# Swapping residues in a minibinder for a helix-turn-helix regulator

The target is a helix-turn-helix transcriptional regulator from Armatimonadota.

Target sequence: MQEAFSRLKWILERQGLTTADLVRRVSEQGDRVNAKSLYRLADPEEPLEKVDMRVIGAVCQALGVGLGDLLTFDEPEIIEQFAAPKQARMDALMARHNGAGPPLSAAEMTELEALVEEAEAVARGNARRLANRRRRLQRGAKRPTPRPEGT

Starting minibinder: MEDQKISVTVNGKTYTFSEEELFKKLGDKNPTFSKKTFDYAKGYKTFEEVQKALEKAKKEGNRDARINLFNFLQNLQRAANIAYEEELEKEEKQ

Here is the predicted structure of the unmutated complex.
């Protein structure tokens, strides 16, 4: 069984828009679309089970993208990346903390702890996303095999 | 005394590292890893055991243990990723 996914989150990010910006654009073009439908469509982790093509059309028009840009059967890699500048800063502070340079000031130690907390949150979210994917695949494996066509 | 080894799994393959193997794998390319970092993980045998120790340190408010155990987990994952990539490159050189 193949599931469909929305690429809307990444399209908005590439265009520098929020979901609220999208809601505003859709409303301004005269389309009557429930804002909750747009927020749900912007969730890349939820497979699409039921799709209102009027919502899809309004989004494609508002963002200037095609249907194939917005929807995919390729399960997205929902691994959030810790920002590279933050990783580099954390690595530099950690190296000093471990003795490869001058000791950290109190302010730098607080900064390091905050960076570690942010990185832990990203890793925890990713672990949850991977566990959810594994659970979905296991449910698919336990479902009865579809009956062959023509028998 | 004994050789301390810690295991981690990448793409279904389990990698086990001693302290020496971790330093060799991470080398000068990863200055954040040190003997101090490894000492926080001594006594644990798997990535998951170190994760549990990290959660305990967080609950107890033990700042140094929290920071160093997290740093260890990041570096263990980096070392395993490097080992995995090296195996892929070997297979391509046939």

Every structure and binding outcome described here is computed rather than measured.

## Thr32 to Ser, Asp64 to Lys, Arg78 to Gln

Binder Thr32 touches target Asp91, Met94 and Asn98, Asp64 grazes target His97 and Met109, and Arg78 forms a salt bridge with target Asp91. What do these swaps do to binding?

Predicted binding is essentially unchanged, so the starting design remains the template, the best design so far. Ser32 adds target Ala95 and Lys64 rests against His97, perhaps offsetting the lost bridge.

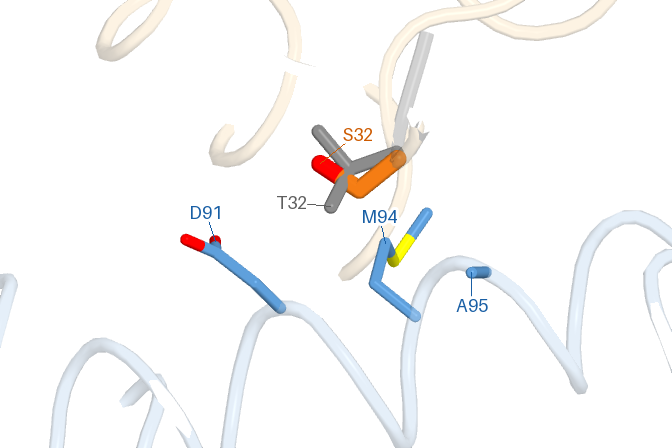
Thr32 to Ser, with the old side chain gray, the new one orange, and target Asp91, Met94 and Ala95 blue. The close-ups each come from a single predicted structure, whose polar contacts are dashed; the discussion ignores those that don't recur across predictions.

## Lys58 to Met, Ile67 to Ser

Binder Lys58 pairs with target Glu120, while Ile67 nestles against target Met94, Met109 and Leu112. How would you describe the impact of these swaps?

Strongly negative, the prediction says, with no reliable bound arrangement. Small, polar serine probably cannot cover that hydrophobic patch, though losing the charge pair may also matter.

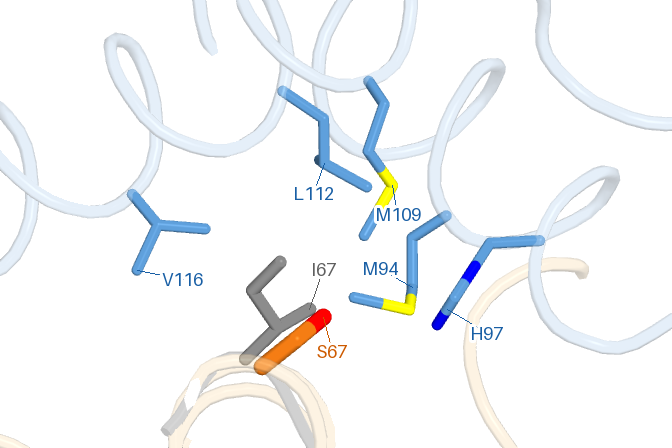
Ile67 to Ser, overlaid on the template's pose, with target Met94, Met109 and Leu112.

## Thr32 to Tyr, Thr37 to Leu, Leu54 to Arg

Binder Thr32 and Thr37 both hydrogen-bond to target Asn98, and Leu54 grazes target Glu120. Do these swaps improve binding?

No, they are predicted to be roughly neutral, and the template stays. Tyr32 meets target Ala95 and Ala100, and Arg54 pairs with Glu120, possibly balancing the lost hydrogen bonds.

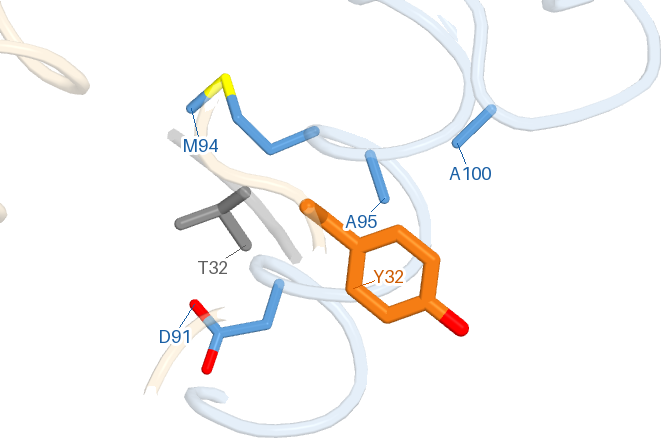
Thr32 to Tyr, with target Asp91, Met94, Ala95 and Ala100.

## Arg63 to Lys, Asn71 to His, Gln74 to Arg

On the binder's fourth helix, Arg63 contacts target Met109 and Glu113, Asn71 touches target Met94, and Gln74 skims target Gln87 and Met90. How should this variant compare with the template?

It is expected to be comparable and is not kept. Lys63 preserves the Glu113 salt bridge, His71 adds Met90 and Arg74 stays peripheral, while binder Arg78 loses its bridge. These changes may cancel.

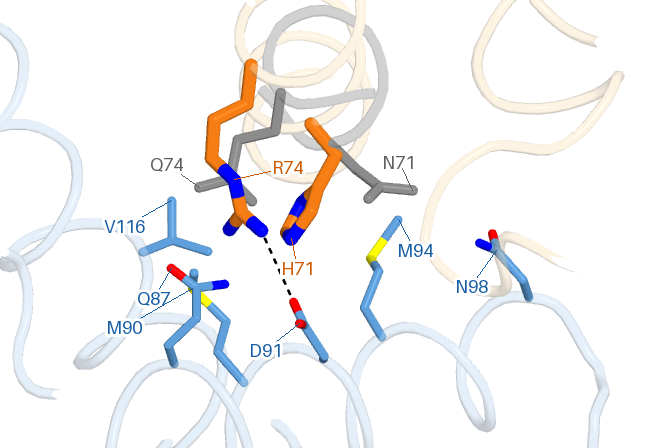
Asn71 to His and Gln74 to Arg, with target Gln87, Met90 and Met94.

## Pro31 to Tyr, Asp64 to Ile, Asn68 to Asp

These binder residues only brush the target: Pro31 at Ala95, Asp64 at His97 and Met109, and Asn68 at His97 and Asn98. What happens to binding?

Predicted binding improves, and this variant becomes the template. Ile64 lies against His97 and Met109, and Asp68 hydrogen-bonds to His97. Tyr31 makes no lasting contact, so the better fit around the histidine is the likelier cause.

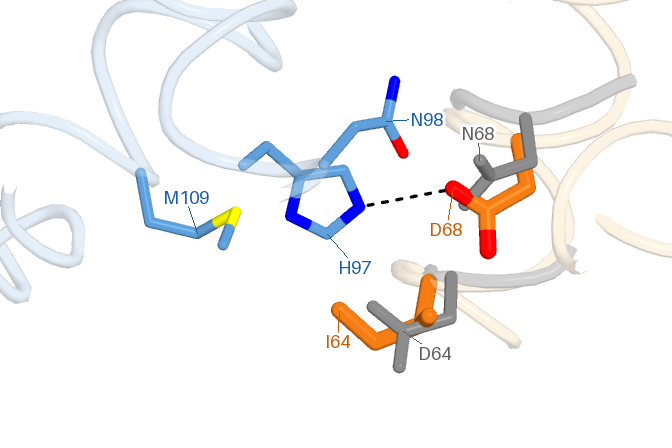
Asp64 to Ile and Asn68 to Asp, with target His97, Asn98 and Met109.

## Leu54 to Phe, Ile64 to Phe, Arg66 to Gly

Binder Leu54 grazes target Glu120, Arg66 pairs with it, and Ile64 covers target His97 and Met109. What impact would you expect?

Negative, according to the prediction. Phe64 keeps the same partners and Phe54 meets target Val116 and Glu120, but Gly66 gives up the salt bridge and may loosen the helix. Binder Glu55 also sits near Glu120, suggesting repulsion.

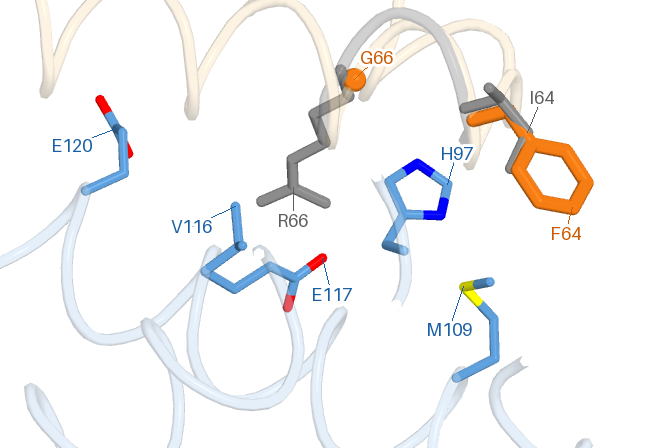
Ile64 to Phe and Arg66 to Gly, with target His97, Met109 and Glu120.

## Tyr31 to His, Arg66 to Gln, Ile67 to Asn

Binder Tyr31 has no regular partner, Arg66 pairs with target Glu120, and Ile67 touches target Met94, Leu112 and Glu113. Does this variant bind better?

No, predicted binding is far worse, and no dependable complex emerges. A polar residue at position 67 is again a suspect, though again a bridge to Glu120 is removed too.

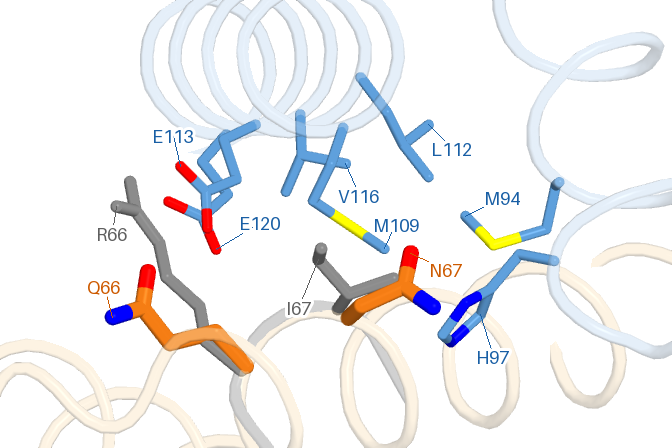
Ile67 to Asn and Arg66 to Gln, overlaid on the template's pose, with target Met94, Leu112 and Glu120.

## Gln4 to Glu, Thr37 to Asn, Arg66 to Tyr

Binder Gln4 makes no lasting contact, Thr37 now only brushes target Asn98, and Arg66 pairs with target Glu120. Where should this variant stand against the template?

It is predicted to bind better and becomes the template. Asn37 hydrogen-bonds to Asn98, Tyr66 lies against target Val116 and Glu117, and Glu4 remains unengaged. Aromatic packing may substitute for the salt bridge, but the swaps' contributions cannot be separated.

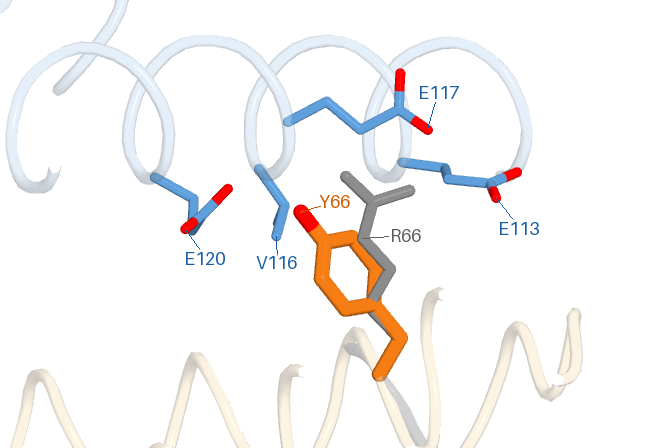
Arg66 to Tyr, with the old binder overlaid on the new pose, beside target Val116, Glu117 and Glu120.

## Ile67 to Lys, Phe70 to Leu

Binder Ile67 touches target Met94, Leu112 and Glu113, while Phe70 spans target Met90, Val116, Ala119 and Glu120. How does binding fare?

Predicted binding is severely impaired, with no trustworthy placement of the binder. Burying lysine's charge in the hydrophobic patch is a plausible cause.

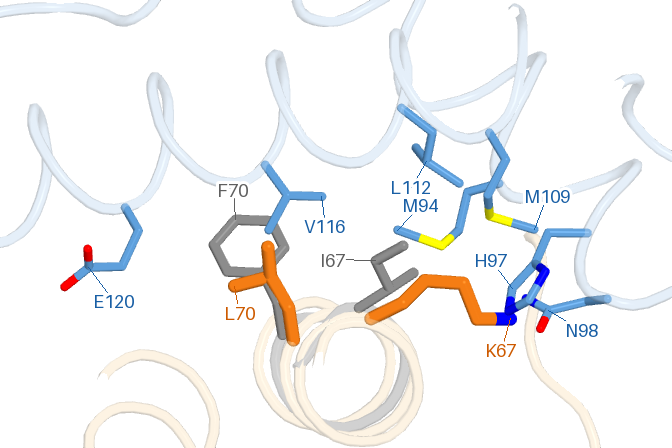
Ile67 to Lys and Phe70 to Leu, overlaid on the template's pose, with target Met94, Leu112 and Val116.

## Ser34 to Ile, Asp68 to Asn, Asn71 to Pro

Binder Ser34 skims target Asn98, Asp68 bonds to target His97, and Asn71 touches target Met94. How would you rate the impact?

Strongly negative in the prediction, which yields no convincing complex. Proline lacks the backbone hydrogen a helix needs and may disrupt the fourth helix, although the other swaps could contribute.

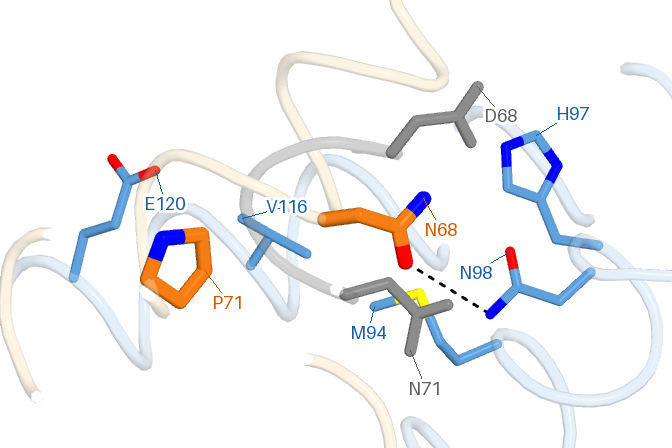
Asp68 to Asn and Asn71 to Pro, with target Met94, His97 and Asn98.

## Arg63 to Gln, Ile67 to Leu, Arg78 to Ala

Binder Arg63 engages target Thr110 and Glu113, Ile67 sits on the hydrophobic patch, and Arg78 pairs with target Asp91. Do these swaps help?

No, predicted binding worsens. Gln63 hydrogen-bonds to Glu113, but the salt bridges from both arginines vanish. Leu67 trades target Met94 for Met109 and Val116. Lost charge pairing, altered fit or both may be responsible.

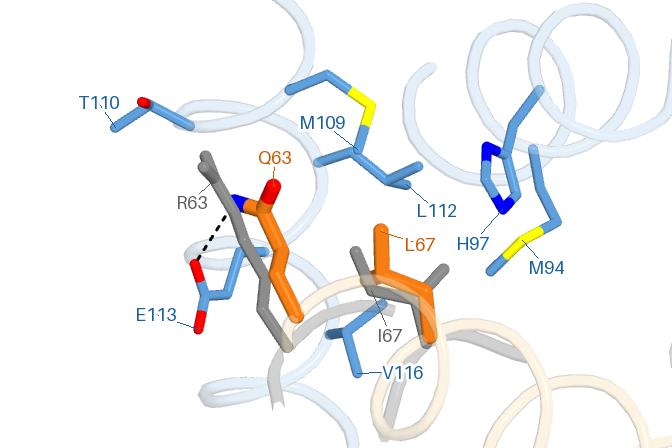
Ile67 to Leu and Arg63 to Gln, with target Met94, Met109, Glu113 and Val116.

## Asn30 to Ser, Phe70 to Leu

Binder Asn30 lies in a loop without a regular target partner, while Phe70 reaches from target Met90 to Glu120. How should this variant compare?

It is expected to bind better and becomes the template. Ser30 stays unengaged, Leu70 meets target Val116, Glu117 and Glu120, and the binder shifts. Its Asn11 gains target Ala127 and Ala131, while its Lys58 loses Glu120. The smaller leucine may allow this reseating, which also points to Lys67 as the earlier problem.

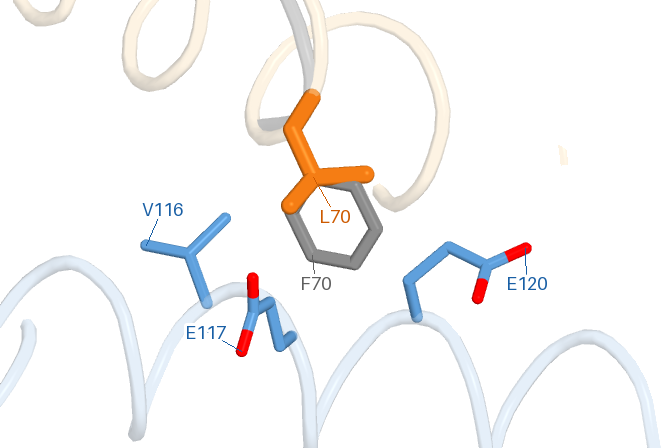
Phe70 to Leu, with the old binder overlaid on the new pose, beside target Val116, Glu117 and Glu120.

## Asn71 to Gln, Leu88 to Phe

Binder Asn71 touches target Met94, and Leu88, far along the same helix, rests against target Arg133 and Arg134. What is the outcome?

Predicted binding is greatly impaired. Gln71 keeps Met94 and Phe88 meets target Arg134 and Leu137, but binder Glu85 loses its bridge to Arg133 and binder Asn11 its bond to target Ala127. The bulkier ring may disturb this end of the interface.

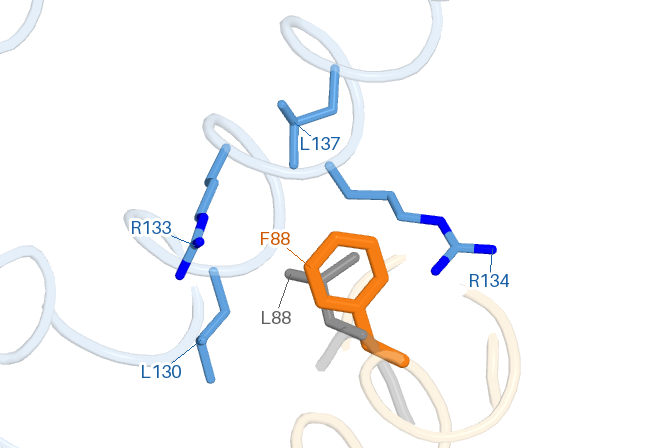
Leu88 to Phe, with target Leu130, Arg133, Arg134 and Leu137.

## Thr32 to Glu, Asp68 to Val, Leu88 to Ile

Binder Thr32 touches target Met90 and Asp91, Asp68 bonds to target His97, and Leu88 contacts target Arg133 and Arg134. What impact do these swaps have?

A strongly negative one is predicted, with no reliable bound arrangement. Glu32 could repel Asp91, valine cannot make the side-chain hydrogen bond, and Ile88 may fit differently. Which matters most is unclear.

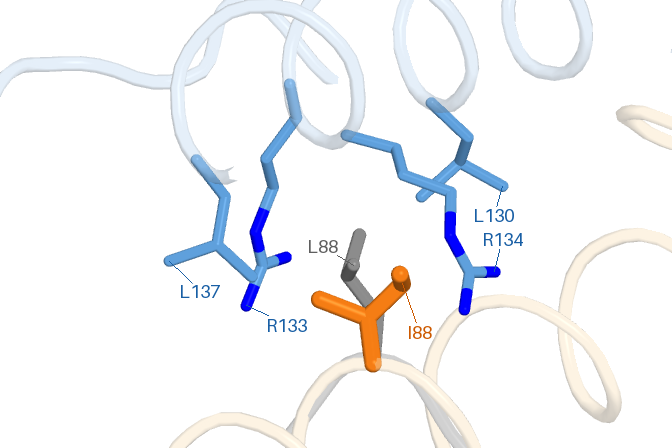
Leu88 to Ile, overlaid on the template's pose, with target Arg133 and Arg134.

## Lys36 to Asp, Asp68 to Pro

Binder Lys36 hydrogen-bonds to the backbone of target Asn98, and Asp68 bonds to target His97. Does binding improve?

No, it is predicted to be far worse, and the binder's placement is uncertain. Aspartate cannot replace lysine as a hydrogen-bond donor, and proline probably distorts the helix.

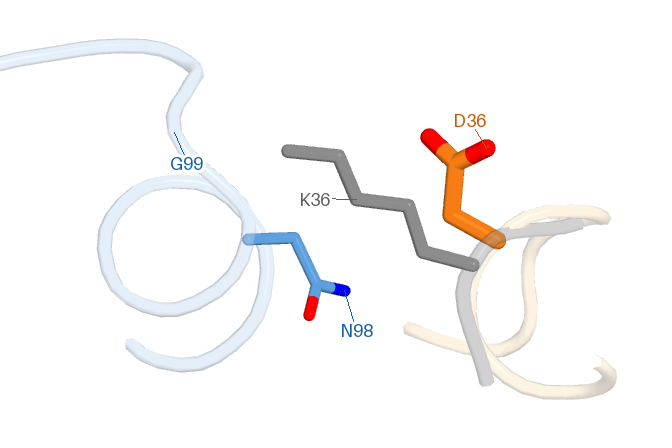
Lys36 to Asp, overlaid on the template's pose, with target Asn98 and Gly99.

## Gln77 to Phe, Leu88 to Tyr

Binder Gln77 touches target Ala123, and Leu88 rests against target Arg133 and Arg134. Where should this variant stand against the template?

It is expected to bind far worse. Phe77 adds target Arg124, but Tyr88 touches only target Leu137, and binder Glu85 and Glu92 lose their bridges to Arg133. Again, a ring at position 88 may displace neighbouring charge pairs.

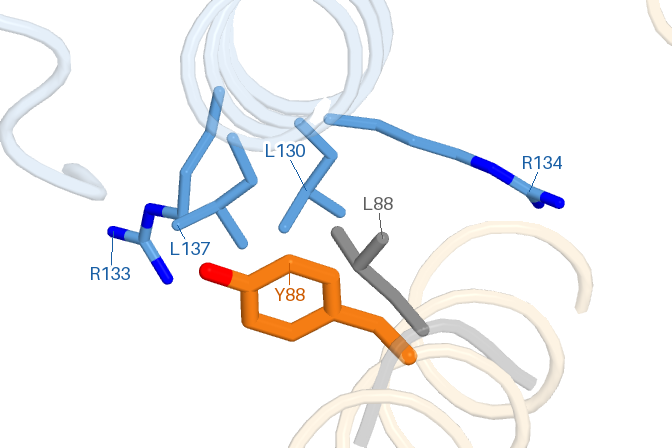
Leu88 to Tyr, with target Leu130, Arg133, Arg134 and Leu137.

## The final design

The best design carries Gln4 to Glu, Asn30 to Ser, Pro31 to Tyr, Thr37 to Asn, Asp64 to Ile, Arg66 to Tyr, Asn68 to Asp and Phe70 to Leu. It is predicted to bind far better than the start, with a confidently modelled interface.

Final sequence: MEDEKISVTVNGKTYTFSEEELFKKLGDKSYTFSKKNFDYAKGYKTFEEVQKALEKAKKEGNRIAYIDLLNFLQNLQRAANIAYEEELEKEEKQ

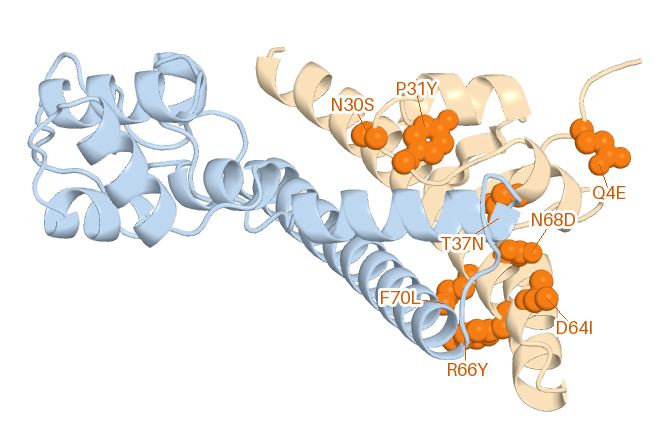
The final complex, with the target pale blue, the binder pale orange and side chains changed from the start as orange spheres.

## What this target wants

The predictions favor a long binder helix with a hydrophobic anchor: Ile67 against target Met109 and Leu112, flanked by Ile64, Tyr66 and a compact Leu70. Polar partners surround it, with binder Asp68 bonding to target His97, Ser34 and Lys36 to target Asn98, and Arg63 pairing with target Glu113. At the far end, they favor Leu88 among binder glutamates that pair with target Arg133 and Arg134.

Because the swaps come in groups, these individual roles are inferences. The predictions argue against polar or charged residues at binder position 67, aromatic rings at 88, and proline or glycine within the binding helix.